How does a small protein hold on to a surface that offers greasy side chains and both signs of charge within one patch? A binder there must cover the grease without stranding a charge or meeting one of its own sign. That is the problem posed by our target, the Mur ligase C-terminal domain-containing protein from a Flavobacteriales bacterium, whose sequence here may be one domain of the whole. The binder is a nanobody, which reaches out mainly with three loops, CDR1, CDR2 and CDR3. All structures and outcomes here are computed from modelled interfaces; none is measured at the bench.

Target sequence: MDNETLHRLTAARNAADLVRARSRALGELVSAPHRLEFTGTLRGVEYINDSKATYLDASLAAIAAIEKPVVWITGALPEDARHEGVRSFLHEHLSALVLFGAEGAERVEELRPWMEQVYHATELRTAVFLAHELARSGDVVLFSPACPSGEGFANYEERGHAFKRMVRDL

Starting nanobody: QVQLVQSGGGLVQAGGSLRLSCAASVRVSSLYLIGWYRQAPGKQRELVADINRRGEEYYADSGKGRFTISRDNAKNTVYLQMNRLKPEDTAVYYCHALRLGRDATEAWGQGTQVTVSS

Computed backbone of the complex, before any changes:
């Protein structure tokens, strides 16, 4: 996502309206597989599968739609996620961020100066178990990877199914 | 941080057995997850088995019924007993652990080769 696109999205009032409309539509359709899909509740923590989010602005929209503190599991942060507008948004909405994948330890360290609860795990399973331990009653654990499926999954559907299975194993 | 030292592995004929060991530098009962992944040439690393803090065992389908994971808290060691080995079990096996605390710590062992000849 380039800076102009990100700036427009983060500044646009219409983005918030679209997120609210999408959330209502998903509720009316019961659920869309892998798009803000409710997976389960464990000890007061809701688990949501958003594996269909293959780019950053999809994940930001998903986070904005959740009116509870979010533990966000993401597969990568694009370079433009360091923009102050994005950082302020994440700081306000996230209780923790877990970055999964083979690459990411350095990205996590870049975030620590302004976000204390930032973690890295090489495998998605580890990230899910970590998010489970970080979450408190009333939180939402959101799997919204913000990247194409490519960390051992053929497509976003298989990735979403894997997430749901990992939640059941908690 | 957490250090994992692996032993075991090697060459075995199809149908044979091997036991992998993983010694941890901390109490294994304090680890949130401990277990094994494996990576065959040209394939992505995959989970084989692990044990969570509550002692619950998980087995991937590829080894279910043939592999048994166990831990010895007195020795701070986790074992993977692999029976009825097949050529497709040939891979490098990595011990993996997750320790939780103020800073979550993920650790990997050095890897051990398992080769199953047909």
């Amino acid at each position: 996502m380039d800076n102009e696109t990100l700036h427009r999205l983060t500044a646009a009032r219409n983005a918030a309206d679209l997120v609210r409309a999408r959330s209502r539509a998903l509720g009316e359709l019961v659920s869309a597989p892998h798009r803000l899909e409710f997976t389960g509740t464990l000890r007061g923590v809701e688990y949501i599968n958003d594996s269909k989010a293959t780019y950053l602005d999809a994940s930001l929209a998903a986070i904005a739609a959740i009116e509870k503190p979010v533990v966000w599991i993401t597969g990568a942060l694009p370079e433009d996620a360091r923009h102050e507008g994005v950082r302020s948004f994440l700081h306000e909405h996230l209780s923790a961020l877990v970055l999964f994948g083979a690459e990411g330890a350095e990205r996590v360290e870049e975030l620590r100066p302004w976000m204390e609860q930032v973690y890295h795990a090489t495998e998605l399973r580890t990230a899910v178990f970590l998010a489970h331990e970080l979450a408190r009653s009333g939180d939402v654990v959101l799997f919204s990877p913000a990247c194409p499926s490519g960390e051992g999954f053929a497509n976003y559907e298989e990735r979403g199914h894997a997430f749901k299975r990992m939640v059941r194993d908690l | 941080q957490v250090q994992l030292v692996q032993s075991g592995g090697g060459l075995v004929q199809a149908g044979g057995s091997l036991r992998l060991s993983c010694a941890a530098s901390v109490r294994v009962s304090s680890l949130y997850l401990i277990g094994w992944y494996r990576q065959a040439p040209g394939k992505q690393r995959e989970l084989v088995a692990d044990i969570n803090r509550r002692g619950e065992e998980y087995y991937a389908d590829s080894g279910k019924g043939r592999f048994t994971i166990s831990r010895d808290n007195a020795k701070n060691t986790v074992y993977l007993q692999m029976n009825r080995l097949k050529p497709e079990d040939t891979a490098v096996y990595y011990c993996h652990a997750l320790r939780l605390g103020r800073d979550a710590t993920e650790a990997w062992g050095q890897g051990t080769q398992v080769t199953v000849s047909s």

Numbering runs sequentially along each chain, not by an antibody scheme. On the target, the patch includes greasy F129 and L130, aromatic Y119, basic R43, R125 and R168, acidic E123, E133 and D169, and the small polar T122 and T126. The model cannot settle how the starting nanobody sits on it, so the starting contacts are unknown. Each candidate is compared with the best design so far.

Q: The first candidate carries two mutations, D50Y in CDR2 and A104P in CDR3. The contacts of D50 and A104 are unknown. What follows when an acid becomes a large aromatic ring and a small residue becomes a stiff proline?

A: Predicted affinity decreases, and neither mutation is kept. The new placement is no more trustworthy, so contacts cannot explain the result. Losing an acid near a surface with several arginines may hurt, but the two mutations came together and neither can be blamed alone.

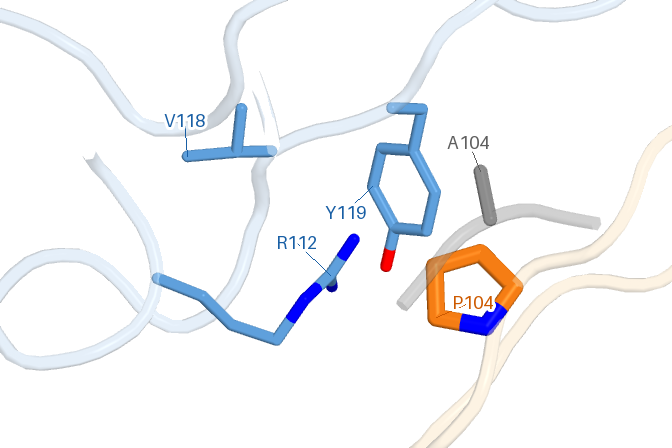
In this close-up of A104P, the old side chain is gray, the new one orange, and target residues R112, V118 and Y119 are blue. Throughout, dashed lines are the polar contacts of just the one model drawn; the text goes by what most predictions agree on, which may be fewer bonds.

Q: Now E106F, alone, in CDR3. It trades a negative charge for a greasy ring, and the partners of E106 are still undefined. Does this site prefer the ring?

A: By the model, this candidate is less likely to bind, and E106 stays. F106 has no reliable contacts either. A plausible inference is that the site has a use for a polar, charged side chain here that phenylalanine cannot serve.

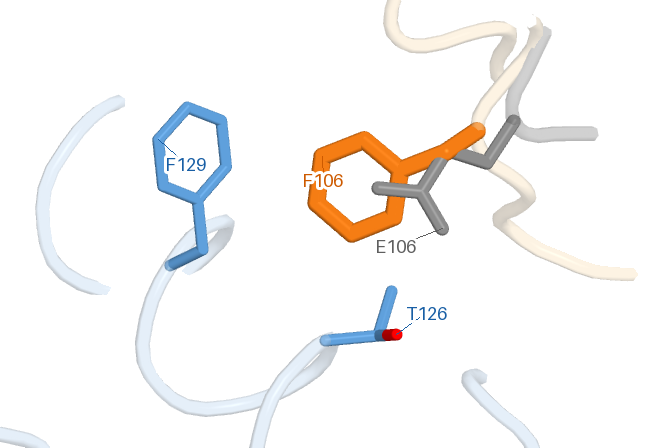
The E106F mutation is shown near target residues T126 and F129.

Q: R53S, in CDR2, swaps a long basic side chain for a short neutral one. What R53 touches is not established. How much does the arginine matter?

A: Hardly at all, it seems: the candidate is predicted to bind about as well as the best design so far, which remains unchanged. S53 makes no lasting contact with the target. Probably this position sits at the margin, where losing a side chain costs little.

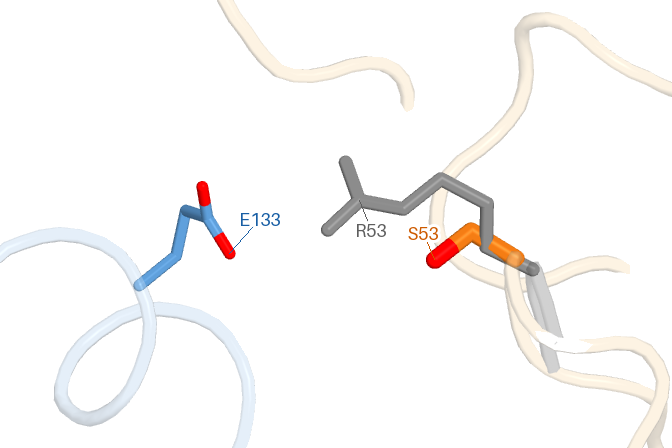
The R53S mutation is shown with target residue E133.

Q: D103Y puts an aromatic ring in place of a short acid in CDR3. Again the old residue has no dependable contacts. Is a tyrosine, so often useful in antibody loops, welcome here?

A: The candidate comes out behind in the prediction, so D103 is retained. No trustworthy contacts appear for Y103, and the cause stays open. The change in size and the loss of charge are both possible reasons.

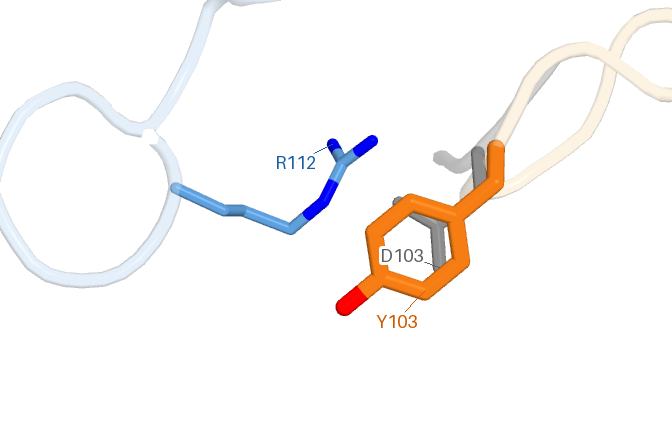
The D103Y mutation is shown with target residue R112.

Q: L98H, also in CDR3, replaces a greasy side chain with a more polar ring. We cannot yet say what L98 rests against. Would histidine do as well?

A: It is expected to be a weaker binder, and the mutation is dropped. H98 has no dependable placement, so the contacts are silent. The likely reason is polarity: a patch containing phenylalanine and leucine should suit a greasy partner better.

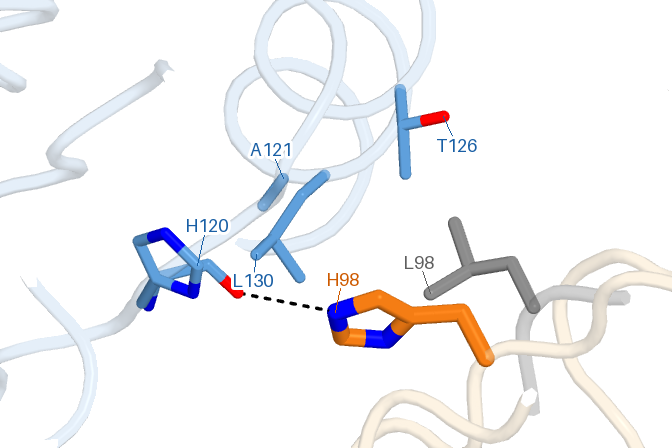
The L98H mutation is shown among target residues H120, A121, T126 and L130.

Q: The next candidate pairs Y58W in CDR2 with A104M in CDR3. Both enlarge the side chain, and neither old residue has known partners. Is there room for more bulk?

A: Apparently not, for this candidate is predicted to bind worse and is set aside. The new side chains have no reliable contacts. Crowding is a reasonable guess, but the pair cannot tell us which mutation does the harm.

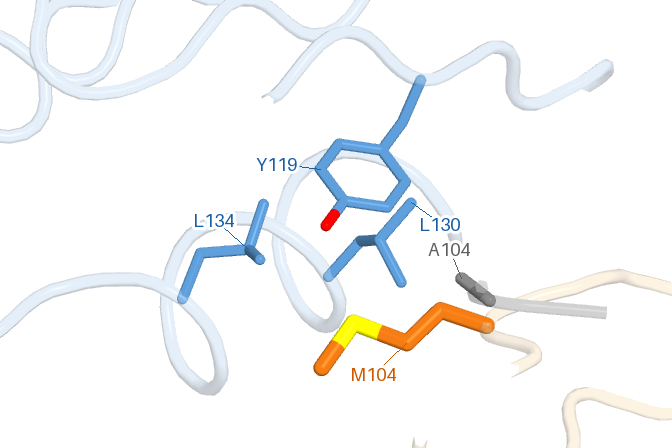
The A104M mutation is shown near target residues Y119, L130 and L134.

Q: Three mutations arrive at once: R54Y in CDR2, with L98H and R102N in CDR3. The contacts of all three old residues are undefined. What might the combination do?

A: Predicted affinity decreases again, and none of the three is adopted. No dependable contacts emerge. L98H did poorly alone, which fits, but the shares of R54Y and R102N cannot be separated.

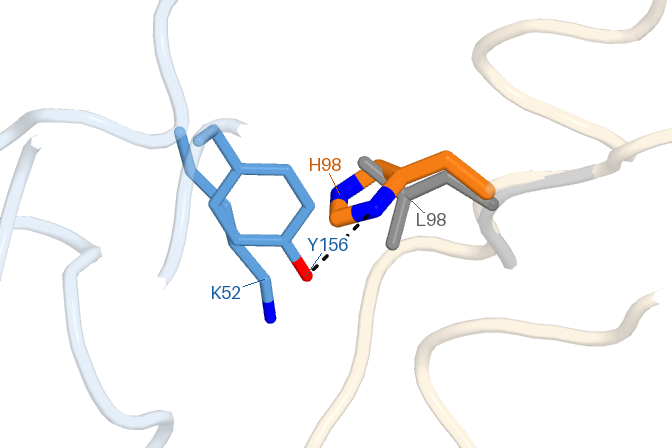
The L98H mutation from this triple candidate is shown near target residues K52 and Y156.

Q: Here is A104L by itself. Alanine at this CDR3 position is small, and its neighbors on the target are not known. Can a larger greasy side chain find something to cover?

A: The model makes this candidate less likely to bind, so A104 stays. L104 has no trustworthy contacts. Size is the likely trouble: proline and methionine, each tried here alongside another mutation, also came with a worse prediction.

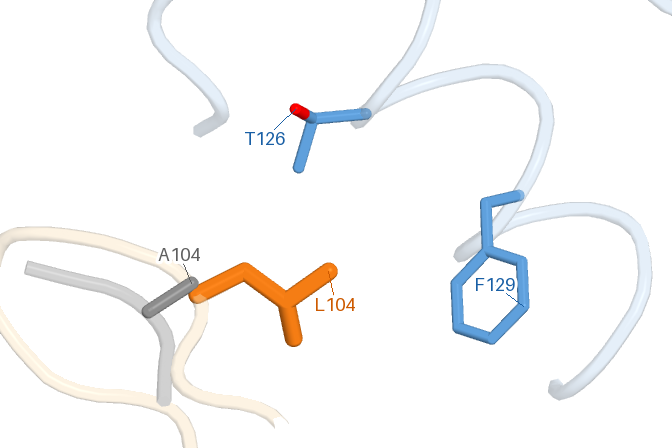
The A104L mutation is shown near target residues T126 and F129.

Q: L33F in CDR1 joins R54L in CDR2. One enlarges a greasy side chain; the other removes a positive charge. The old contacts remain unsettled. Does more grease help?

A: This candidate, too, comes out behind in the prediction, and the best design so far keeps L33 and R54. Neither new residue has a reliable placement, so the contacts do not explain the loss, and the pair leaves its source unresolved.

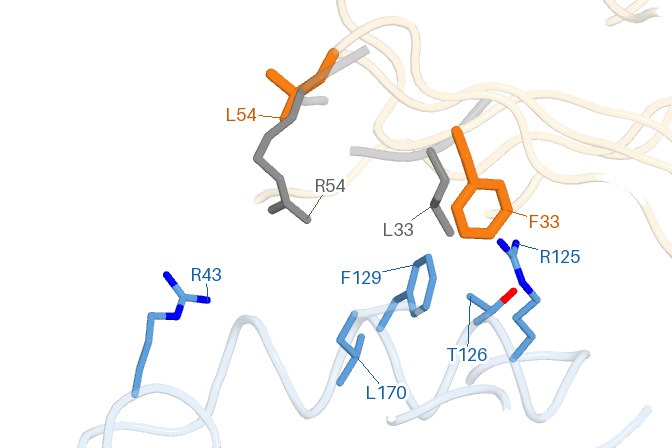
The L33F and R54L mutations are shown with target residues R43, R125, T126, F129 and L170.

Q: E56R, in CDR2, reverses a charge outright. The partners of E56 are unknown. The target has both acids and arginines in this patch, so which sign fits?

A: The positive one: predicted affinity increases, and R56 is carried forward. Its side chain now hydrogen-bonds to the backbone of the target's R168. A basic side chain may also suit the nearby acidic D169, though R168 itself is basic, so charge is only a partial explanation.

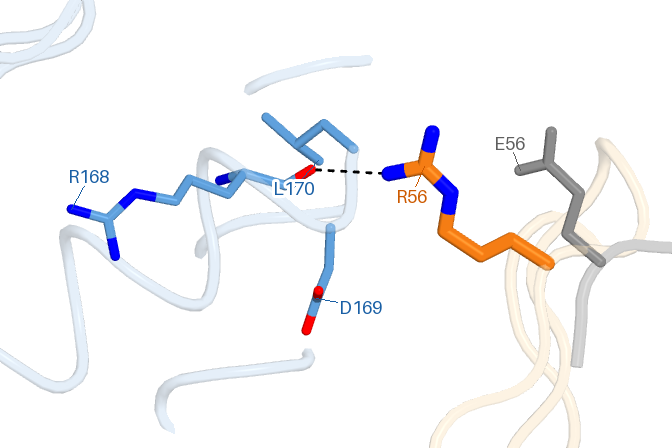
The E56R mutation is shown with target residues R168, D169 and L170.

Q: The model now places this design well enough to describe its contacts. The next candidate combines L33S in CDR1, R53Y in CDR2 and E106L in CDR3. L33 rests against the target's F129, and R53 only grazes E133. E106 lies against A121 and T122 and hydrogen-bonds to T122, both side chain and backbone. What survives?

A: Very little. The candidate is expected to be a much weaker binder, and all three mutations are rejected. No dependable contacts remain. S33 gives up grease and L106 gives up hydrogen-bonding ability, either of which could hurt, but the three changes cannot be told apart.

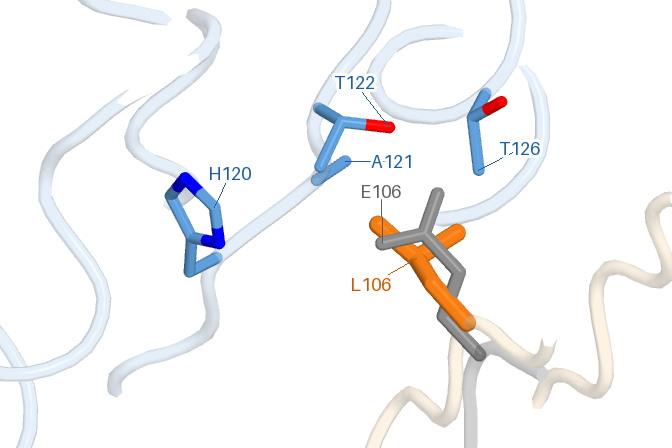
The E106L mutation is shown among target residues H120, A121, T122 and T126.

Q: G101S is a small step in CDR3, adding a short polar side chain where there was none. G101 has no lasting contact with the target. Can so little matter?

A: It can, by the model, which predicts better binding; S101 is carried forward. The serine itself only brushes Y119. Around it, L100 moves from L130 and E133 to Y119, A104 leaves Y119, and T105 reaches Y119 and hydrogen-bonds to the backbone of H120. The benefit is probably indirect, through a resettled loop.

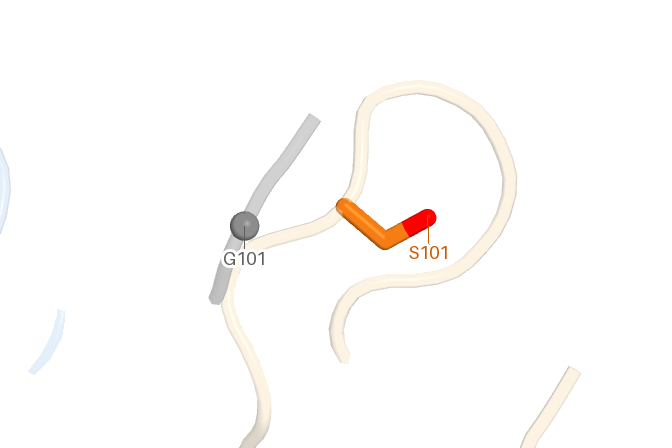
The G101S mutation is shown in the binder's loop, with no target residue close enough to be drawn.

Q: L33F returns, this time alone. L33 lies against F129 on the target, and phenylalanine could stack more surface there. Is bigger better?

A: Far from it: predicted affinity drops sharply, and L33 stays. F33 does touch both T126 and F129, and other contacts appear, including a hydrogen bond from W108 to T122. But Y58 loses R125, L98 loses F129, and L100 loses Y119. The larger ring probably disturbs its neighbors more than it repays.

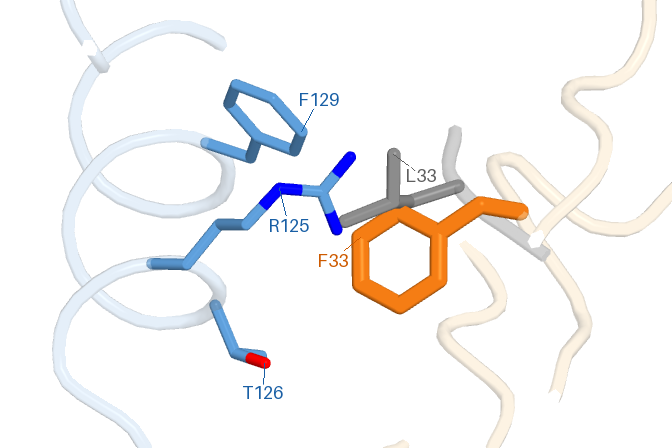
The L33F mutation is shown with target residues R125, T126 and F129.

Q: Two mutations come together: Y58T in CDR2 and D103E in CDR3. Y58 lies against the target's R125, while D103 touches nothing lastingly. What does shrinking one side chain and lengthening another bring?

A: This candidate is predicted to bind better, and both mutations are carried forward. T58 still lies against R125 and now hydrogen-bonds to it. E103 just reaches E109, another acid and so an unlikely source of gain. Elsewhere H96 hydrogen-bonds to T126, and W108 meets E123. The small polar threonine probably suits R125, but the pair does not prove it.

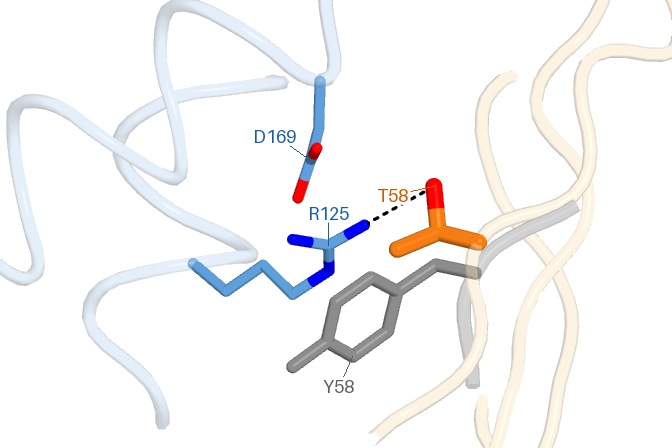
The Y58T mutation is shown with target residues R125 and D169.

Q: Next, T58F in CDR2 and L98D in CDR3. T58 holds R125 as just described, and L98 nestles against T126, F129 and L130. What if the first turns greasy and the second turns acidic?

A: The prediction falls far behind, and neither mutation is kept. No reliable contacts are left. An acid facing F129 and L130 is a likely liability, and phenylalanine cannot replace threonine's hydrogen bond, but the shares stay unknown.

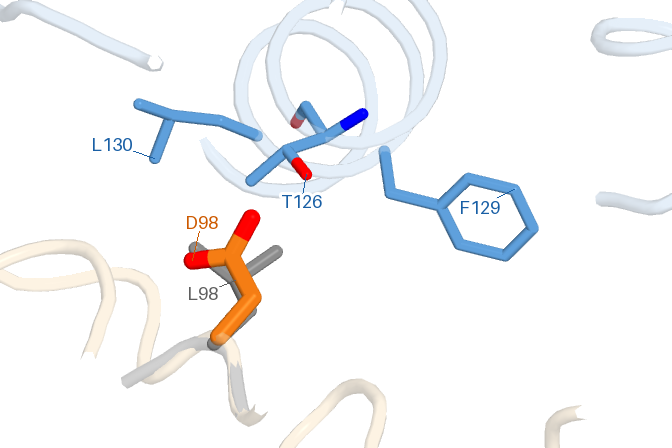
The L98D mutation is shown among target residues T126, F129 and L130.

Q: Three conservative-looking mutations follow: R53K in CDR2, with R99L and L100I in CDR3. Neither R53 nor R99 has a lasting target contact, while L100 lies against Y119 and L134. Can such modest changes register?

A: They do: the candidate comes out ahead in the prediction, and all three are carried forward. K53 and L99 still touch nothing steadily. I100 shifts to L130 and E133, while E106 gives up its contacts with T126. Better greasy contact at L130 may contribute, but no single mutation can claim the gain.

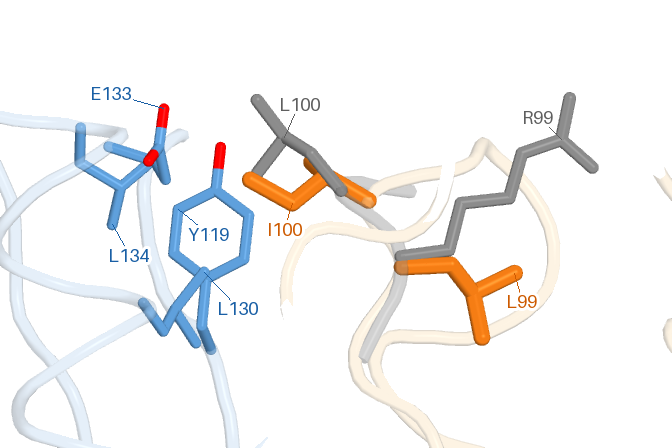
The R99L and L100I mutations are shown near target residues Y119, L130, E133 and L134.

Q: D50S removes a charge from CDR2. D50 forms a salt bridge with the target's R125. Can a small polar side chain stand in?

A: Not according to the model, which makes this candidate much less likely to bind; D50 remains. S50 keeps a hydrogen bond to R125, but the salt bridge is gone and T58 no longer lies against that arginine. The likely reason is simple: serine has no negative charge to offer.

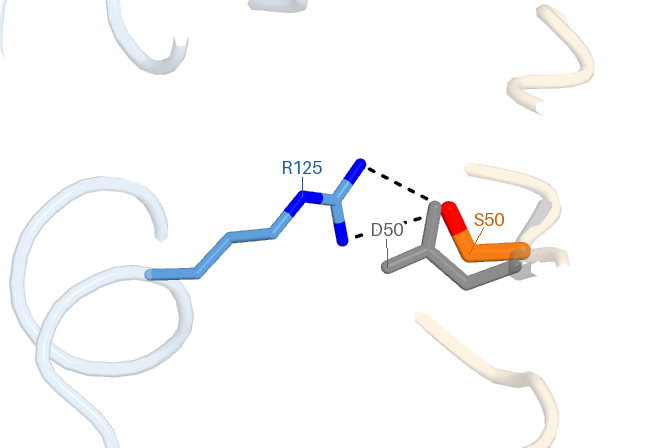
The D50S mutation is shown with target residue R125.

Q: N52F places a large ring in CDR2. N52 only skims F129, D169 and L170. Could an aromatic ring make fuller use of that spot?

A: It does lie against F129, yet the candidate is expected to be a far weaker binder, and N52 is retained. Y32 gains contacts with F129 and E133, Q44 gains a hydrogen bond to the backbone of G152, and binder R54 moves away from like-charged R43. Against that, R56 loses both its hydrogen bond to R168 and its contact with D169. The ring's bulk probably displaces R56.

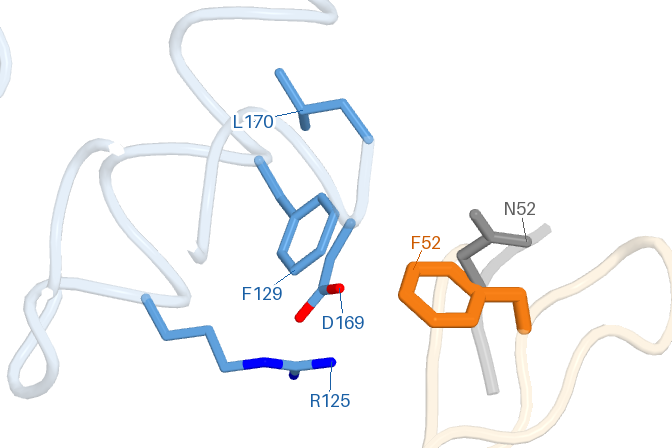
The N52F mutation is shown with target residues R125, F129, D169 and L170.

The overall best is therefore the design with R53K, E56R, Y58T, R99L, L100I, G101S and D103E. Its predicted binding is far better than that of the starting nanobody, and the model now places it with confidence. Whether it really binds is unknown.

Final nanobody: QVQLVQSGGGLVQAGGSLRLSCAASVRVSSLYLIGWYRQAPGKQRELVADINKRGRETYADSGKGRFTISRDNAKNTVYLQMNRLKPEDTAVYYCHALLISREATEAWGQGTQVTVSS

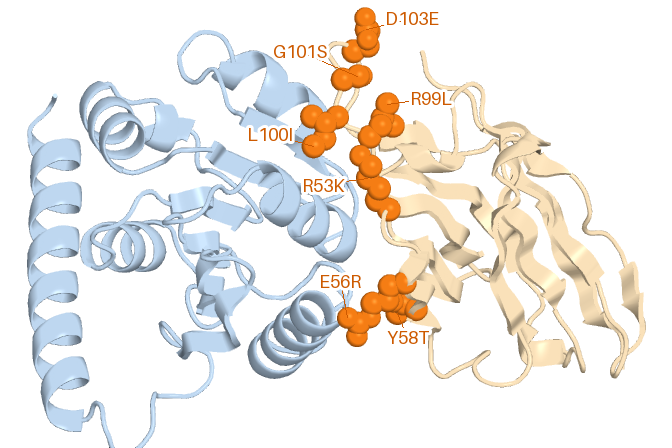
The whole final complex shows the target in pale blue and the binder in pale orange, with side chains that differ from the start as orange spheres.

What, then, does this target want from a binder? The predictions favor an acid at position 50, where D50 pairs with the target's R125; serine alone fell far short. Beside it, they favor a small polar T58, though it arrived together with D103E. At 56 they favor arginine, which reaches the backbone of R168 and lies by D169.

For the greasy part, they favor leucine at 33 and 98, against F129 and its neighbors. More bulk at 33 did badly even alone, and so did polar histidine at 98. Isoleucine at 100 meets L130 and E133, with its own credit unproven. At 106, glutamate's hydrogen bonds to T122 look worth keeping, since phenylalanine alone did worse.

What should be avoided? Bulk at 104 and 52, where leucine and phenylalanine, each tried alone, lowered the prediction. Position 53 looks more forgiving, since serine changed little. One weakness remains: the binder's R54 sits near the target's R43, charge against like charge. Tyrosine and leucine there came only in losing combinations, so a better choice is still an open question.